Q: What surface does the binder cover?

A: This nanobody covers a mostly helical face of a bacterial lysozyme, where a nonpolar patch lies among charged and polar residues. Every structure and outcome here is computed, with no experiment behind it.

Q: The target sequence is MVQPMPQKVYDAVVSFAFNVGTGNACSSTLVKLLNQRRWADACHQLPRWVYVKGVFNQGLDNRRAREMAWCLKGA

The starting nanobody is QLQLVESGGGLVQPGGSLRLSCEASGFTSRRTYYAWYRQAPGKQRELVAFISHNGITEYADSVKGRFTISRDNAKNTVYLQMNSLRPEDTAIYYCAKHVVSYGLSGKIYWGKGTPVTVSS

Predicted structure:
Amino acid sequence: MVQPMPQKVYDAVVSFAFNVGTGNACSSTLVKLLNQRRWADACHQLPRWVYVKGVFNQGLDNRRAREMAWCLKGA
Amino acid sequence: QLQLVESGGGLVQPGGSLRLSCEASGFTSRRTYYAWYRQAPGKQRELVAFISHNGITEYADSVKGRFTISRDNAKNTVYLQMNSLRPEDTAIYYCAKHVVSYGLSGKIYWGKGTPVTVSS
Repeated sequence: MVQPMPQKVYDAVVSFAFNVGTGNACSSTLVKLLNQRRWADACHQLPRWVYVKGVFNQGLDNRRAREMAWCLKGA
Repeated sequence: QLQLVESGGGLVQPGGSLRLSCEASGFTSRRTYYAWYRQAPGKQRELVAFISHNGITEYADSVKGRFTISRDNAKNTVYLQMNSLRPEDTAIYYCAKHVVSYGLSGKIYWGKGTPVTVSS
């Protein structure tokens, strides 16, 4: 039985994709895991996305933490 | 060797308070996220509270305003302050460590759990 994407996972991924761009999101390991319906594993990819031009960004780190928490509530 | 040891659970009357502690030993990363989950009999394990390495917190809707997660990075310890407890909070509470994934599988490390019973 194919399980649909949980709403909270979807909302977190949409927030992520708008932030990093659809091109970057679509080619990510995160989306590959979503395509396999591995929701929690996909959520664990979010903290990787915290750099701007190779430099750690505190704002992104905060945003990823909120997205991950929301994602895990649905996974 | 990573170990997560919960303590502070027990029997409490409705309206009471408990403070759970979780001490992590073994390797740790500065970018470590901790959470408290709970599982009531016959139900799926659910996220209760989450805290990032930089203090961003989130809570299940059912516990917002009553529960507070905090961490002491120097002691590698995570706390869950539970106030205004209700019978529906009865569950085994698990401390969890969420590790940043560089592979296809996420890693969640679980403690053995500490039971909490809220009953008159």

How are they numbered?

A: Sequentially along each chain, not by an antibody scheme. Mutations always belong to the binder, and each round builds on the baseline, the best design so far.

Q: In round 1, would Y33H+F50Y+H98L leave binding unaffected?

A: No, predicted binding drops sharply. In the baseline, binder Y33, F50 and H98 together cover target P47, M68, A69 and L72, and H98 hydrogen-bonds to target H44. The variant has no reliable pose, and no single mutation can be blamed.

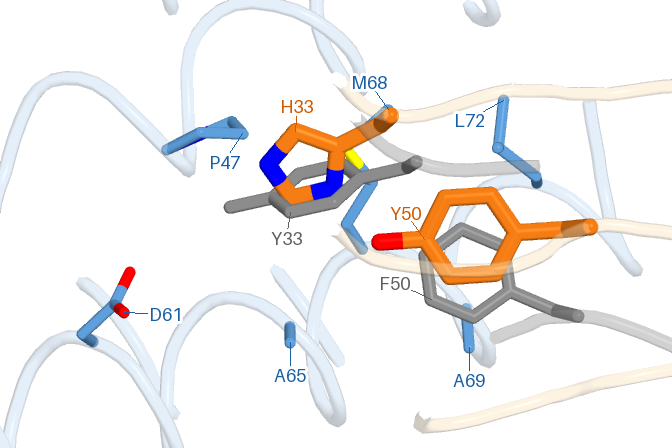
F50Y and Y33H near target P47, M68 and L72, with old side chains gray, new ones orange and target residues blue. Dashes in these pictures mark polar contacts in a single prediction; some don't hold up in repeat predictions, and the text doesn't count them.

Q: What is expected of L104I?

A: Probably unchanged binding, so the baseline stays. In CDR3, L104 rests against target L33 and bonds through its backbone to target R38. Isoleucine only grazes them, suggesting these contacts are dispensable.

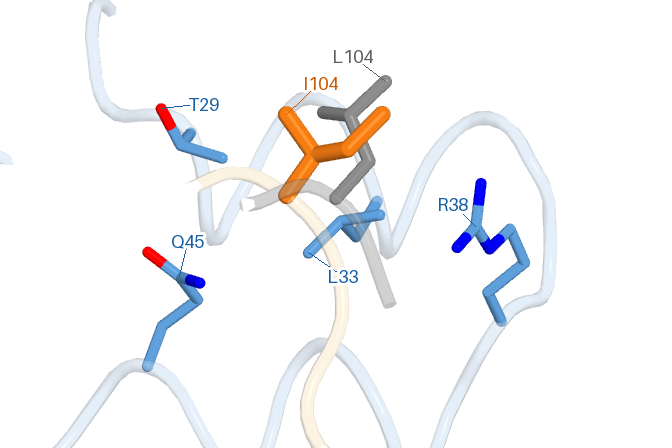
L104I beside target T29, L33, R38 and Q45.

Q: Is F50Y+Y102D+S105T an improvement?

A: No, a large predicted regression, with no trustworthy pose. It adds a hydroxyl to the framework's nonpolar F50 while replacing Y102, which leans on target R48, and S105, which hydrogen-bonds to target R38. Their effects cannot be separated.

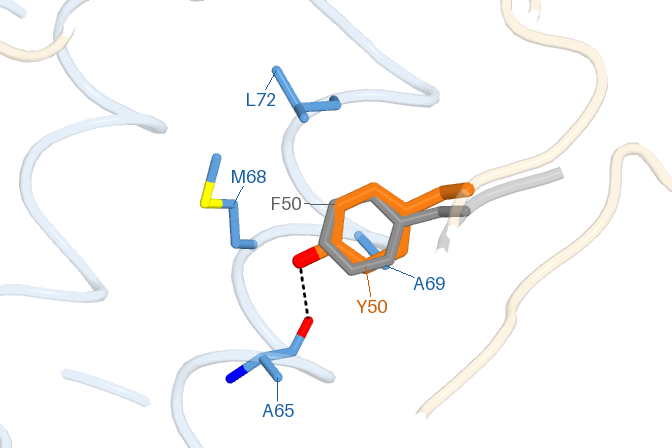
F50Y facing target A65, M68, A69 and L72.

Q: True or false: I56V+L104G would outperform the baseline.

A: True, as predicted, and both carry forward. In CDR2, valine keeps contact with target N62 and A65 but gives up R66. Glycine leaves target L33, and its backbone bond moves from target R38 to Q45. Added loop flexibility may help, though neither mutation is isolated.

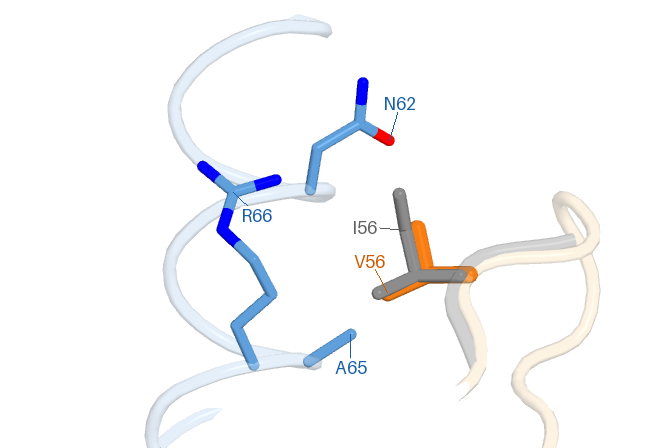
I56V beside target N62, A65 and R66.

Q: Would I108V leave binding unaffected?

A: No, predicted binding rises, and it joins the baseline. The shorter CDR3 side chain only brushes target H44, where isoleucine sat firmly. Binder R31 gains target P47 while binder H98 loses target M68, so the interface may be resettling.

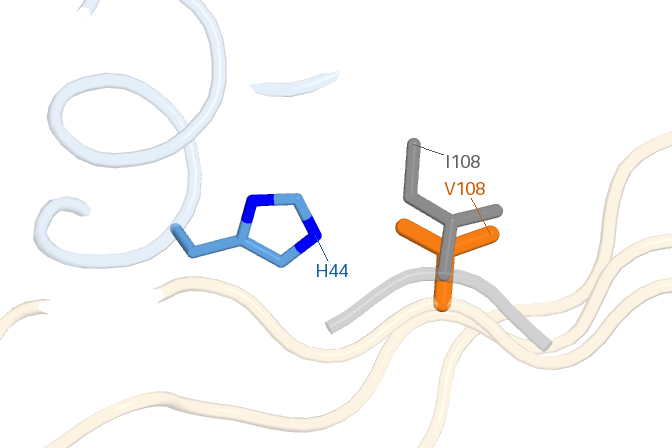
I108V next to target H44.

Q: What should H53R do?

A: Probably diminish modelled binding. In CDR2, H53 hydrogen-bonds to target D61, whereas arginine finds no steady partner. Binder R31 and N54 also lose their links to D61, so the longer side chain may disturb its neighbors.

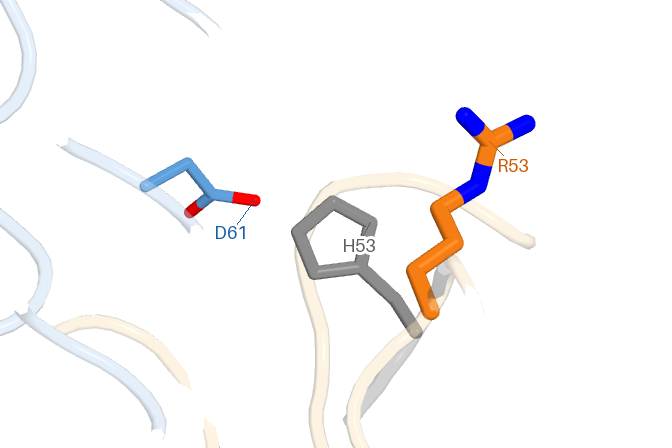
H53R near target D61.

Q: Does N54G+E58D+G106P improve binding?

A: No, it is a predicted regression. Glycine forfeits N54's hydrogen bonds to target D61 and N62, while aspartate keeps the salt bridge to target K73. In CDR3, proline trades a backbone bond to target D41 for contact with target H44, Q45 and R48. The cause remains unclear.

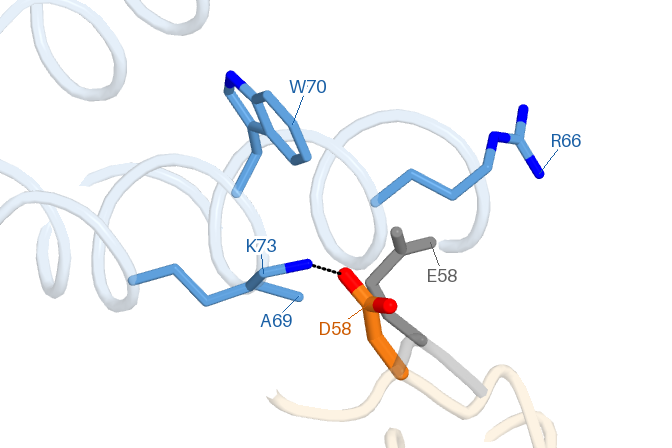
E58D among target R66, A69, W70 and K73.

Q: True or false: G106P alone would beat the baseline.

A: False, it is predicted to fall far short. Proline touches target H44 and Q45, but the bond to target D41 disappears. Binder S101 loses its backbone bond to target Q45 and binder Y102 leaves target R48, suggesting that this version of CDR3 accommodates the rigid ring poorly.

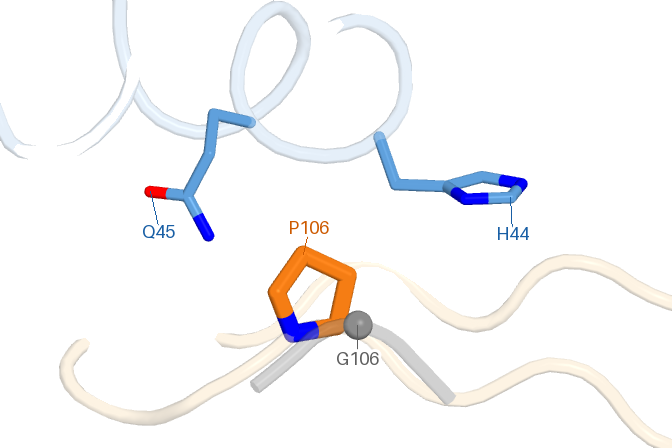
G106P near target H44 and Q45, with the old binder laid onto the new pose.

Q: Would binding be unaffected by N54G+V100I?

A: No, predicted binding falls steeply, and no dependable pose emerges. The pair removes the amide that bonds to target D61 and N62 and enlarges the CDR3 valine lying against target P47. Either could be responsible.

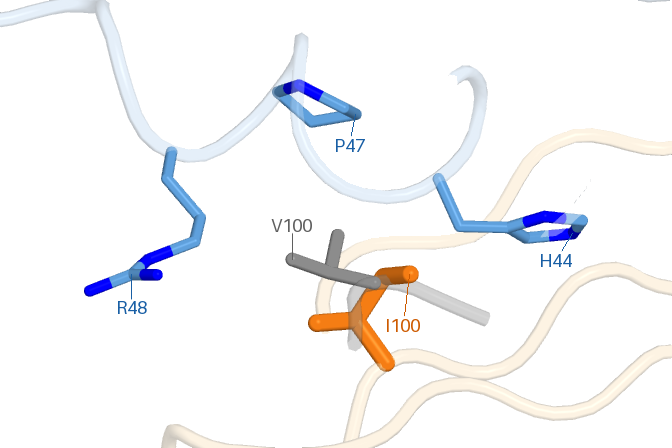
V100I near target H44, P47 and R48, with the variant laid onto the earlier design's pose.

Q: What is the outlook for E58D alone?

A: Probably no change in predicted binding, so it is not kept. The shorter CDR2 acid still meets target A69 and pairs with target K73, so either length seems adequate.

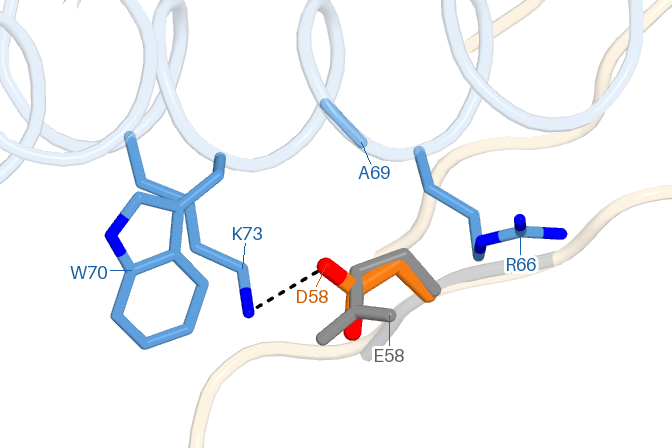
E58D facing target A69 and K73.

Q: Is F50Y+V108L an improvement?

A: No, a severe predicted regression, without a credible pose. F50 nestles among target A65, M68, A69 and L72, where a hydroxyl might be buried without a partner. All three F50Y variants so far lose their pose, though the larger leucine near target H44 could also contribute.

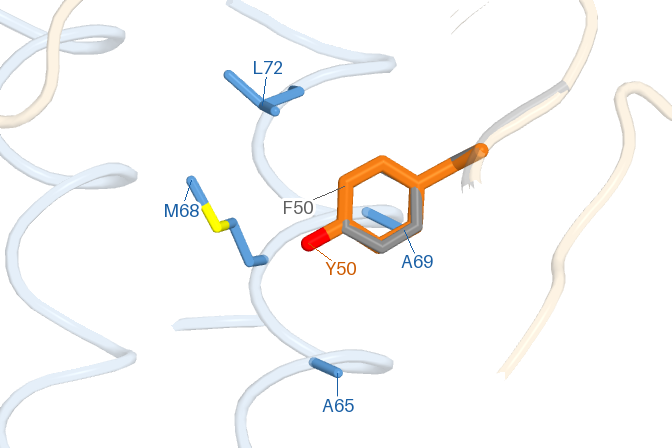
F50Y against target A65, M68, A69 and L72, with the variant laid onto the earlier design's pose.

Q: True or false: H53M+V100I+S105N would outperform the baseline.

A: False, it is predicted to do far worse. Methionine loses the hydrogen bond to target D61, as does binder N54. Isoleucine still meets target P47 and the new asparagine still bonds to target R38. That points tentatively toward CDR2, without clearing V100I.

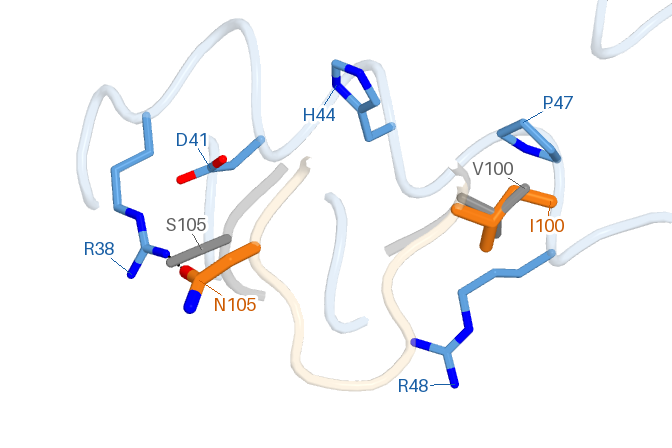
V100I and S105N near target R38, H44 and P47.

Q: Would G106F leave binding as it is?

A: No, computed binding drops. Phenylalanine reaches target H44 but loses the backbone bond to target D41, and binder S101 loses its own to target Q45. The bulky ring may displace the loop.

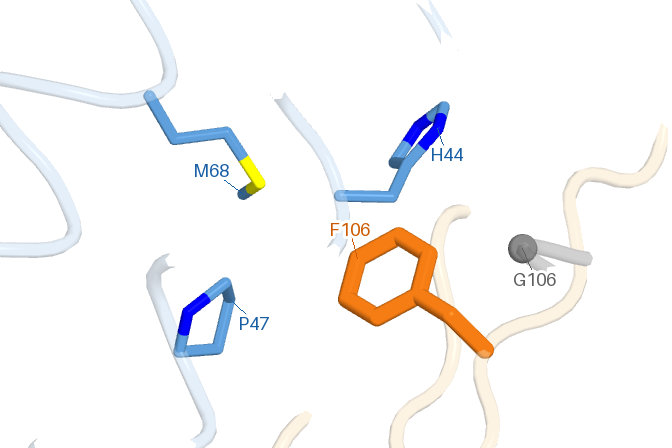
G106F near target H44, P47 and M68, with the old binder laid onto the new pose.

Q: What is expected from E58D+H98I+G106P?

A: Probably improved binding, by prediction, and all three carry forward. Aspartate retains the salt bridge to target K73. Isoleucine lies against target H44 without histidine's hydrogen bond, and proline spans target H44, Q45 and R48. Since E58D alone ties and G106P alone does much worse, H98I may help CDR3 accommodate proline, but it is not tested alone.

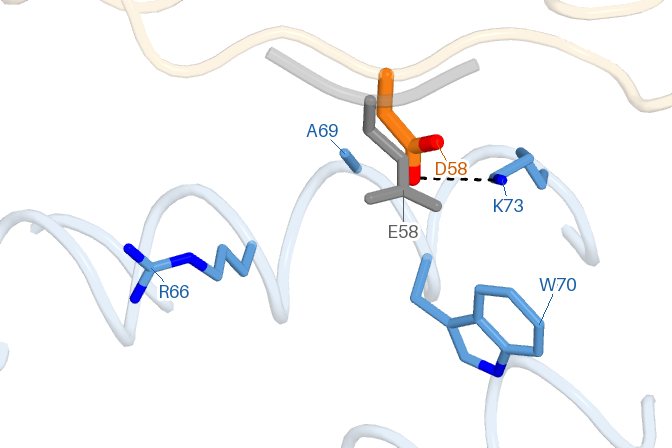
E58D beside target R66, A69, W70 and K73.

Q: Does P106Q improve on that?

A: No, it is a predicted step back. Glutamine keeps target H44 but loses Q45 and R48, and binder Y102 parts from target Y51. Proline may now be holding the loop in a useful shape.

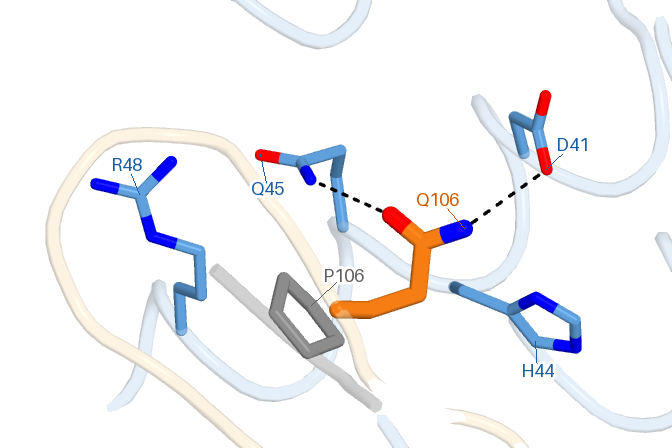
P106Q near target D41, H44, Q45 and R48.

Q: True or false: N54E+P106M would beat the baseline.

A: False, it is predicted to underperform. Methionine, like glutamine, retains only target H44. Glutamate exchanges a hydrogen bond to target N62 for contact with target Q58, and its charge may sit poorly near target D61. Either mutation could matter.

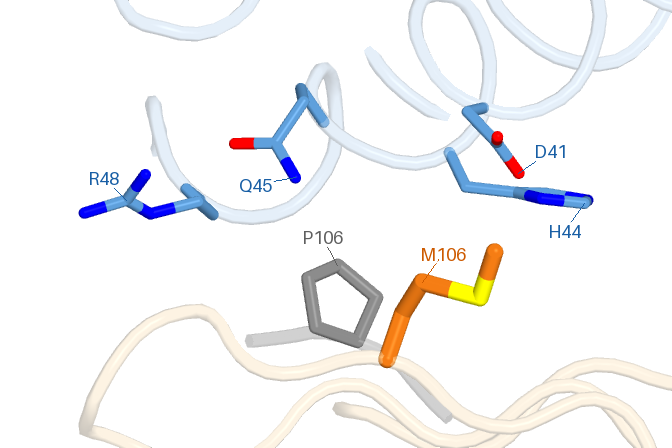
P106M near target D41, H44, Q45 and R48.

Q: Would N54G alone leave binding unaffected?

A: No, predicted binding rises, and it is kept. Glycine gives up the bond to target N62 and merely skims target Q58 and D61, while binder H53 loses its bond to D61. However, in CDR1, R31 gains target F56 and Y33 settles against D61. Removing the side chain may allow a closer fit on this baseline, although earlier combinations containing N54G fare worse.

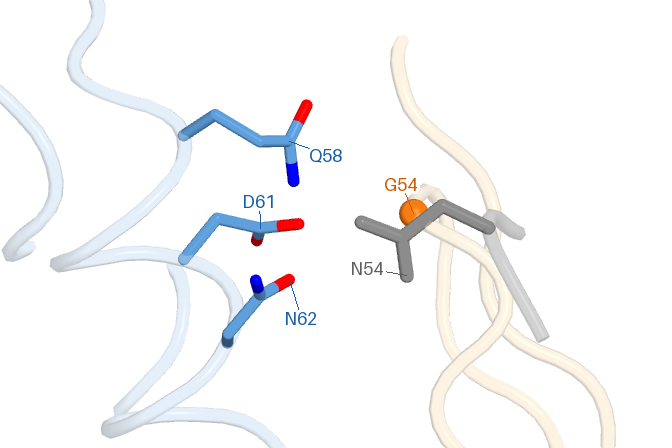
N54G beside target Q58, D61 and N62.

Q: What is the expected outcome of Y102R?

A: Probably unchanged binding, so tyrosine stays. Arginine preserves contact with target Y51 and adds a hydrogen bond to the backbone of the target's G54. The contacts do not explain why this brings no gain.

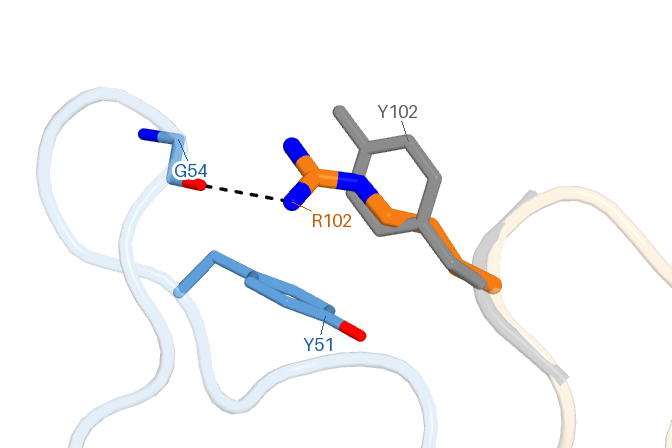
Y102R beside target Y51 and G54.

Q: Which design is best overall?

A: The one carrying N54G+I56V+E58D+H98I+L104G+G106P+I108V. It is predicted to bind far better than the start, with a confidently modelled interface.

Its sequence is QLQLVESGGGLVQPGGSLRLSCEASGFTSRRTYYAWYRQAPGKQRELVAFISHGGVTDYADSVKGRFTISRDNAKNTVYLQMNSLRPEDTAIYYCAKIVVSYGGSPKVYWGKGTPVTVSS

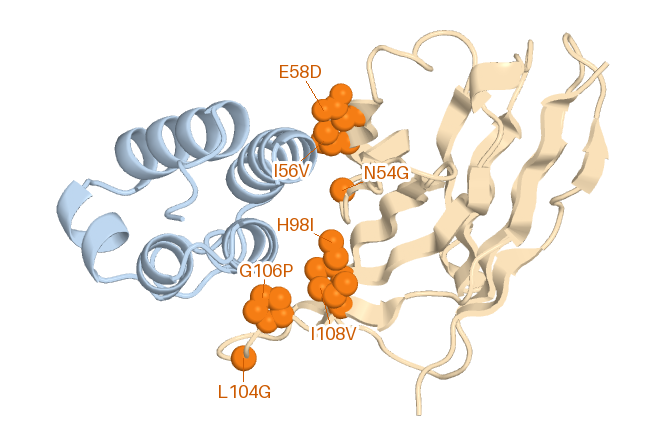
The final complex, with the target pale blue, the binder pale orange and side chains that differ from the start as orange spheres.

Q: What does this target want from a binder?

A: The predictions favor an aromatic center, with binder Y33 and F50 covering target P47, A65, M68 and A69, flanked by nonpolar binder L47 and V56. Charges pair at the edges: binder R31 with target D61, and an acid at binder position 58 with target K73. In CDR3 they favor compact nonpolar side chains, I98, V100, P106 and V108, along target H44 to R48, with proline paying off only in the company of I98. Glycine suits binder positions 54 and 104 in this setting.

They disfavor arginine at binder position 53, long or bulky side chains at 106, and every tested combination containing F50Y or V100I. Several predicted gains sacrifice hydrogen bonds, so overall fit appears to matter more than preserving each polar contact.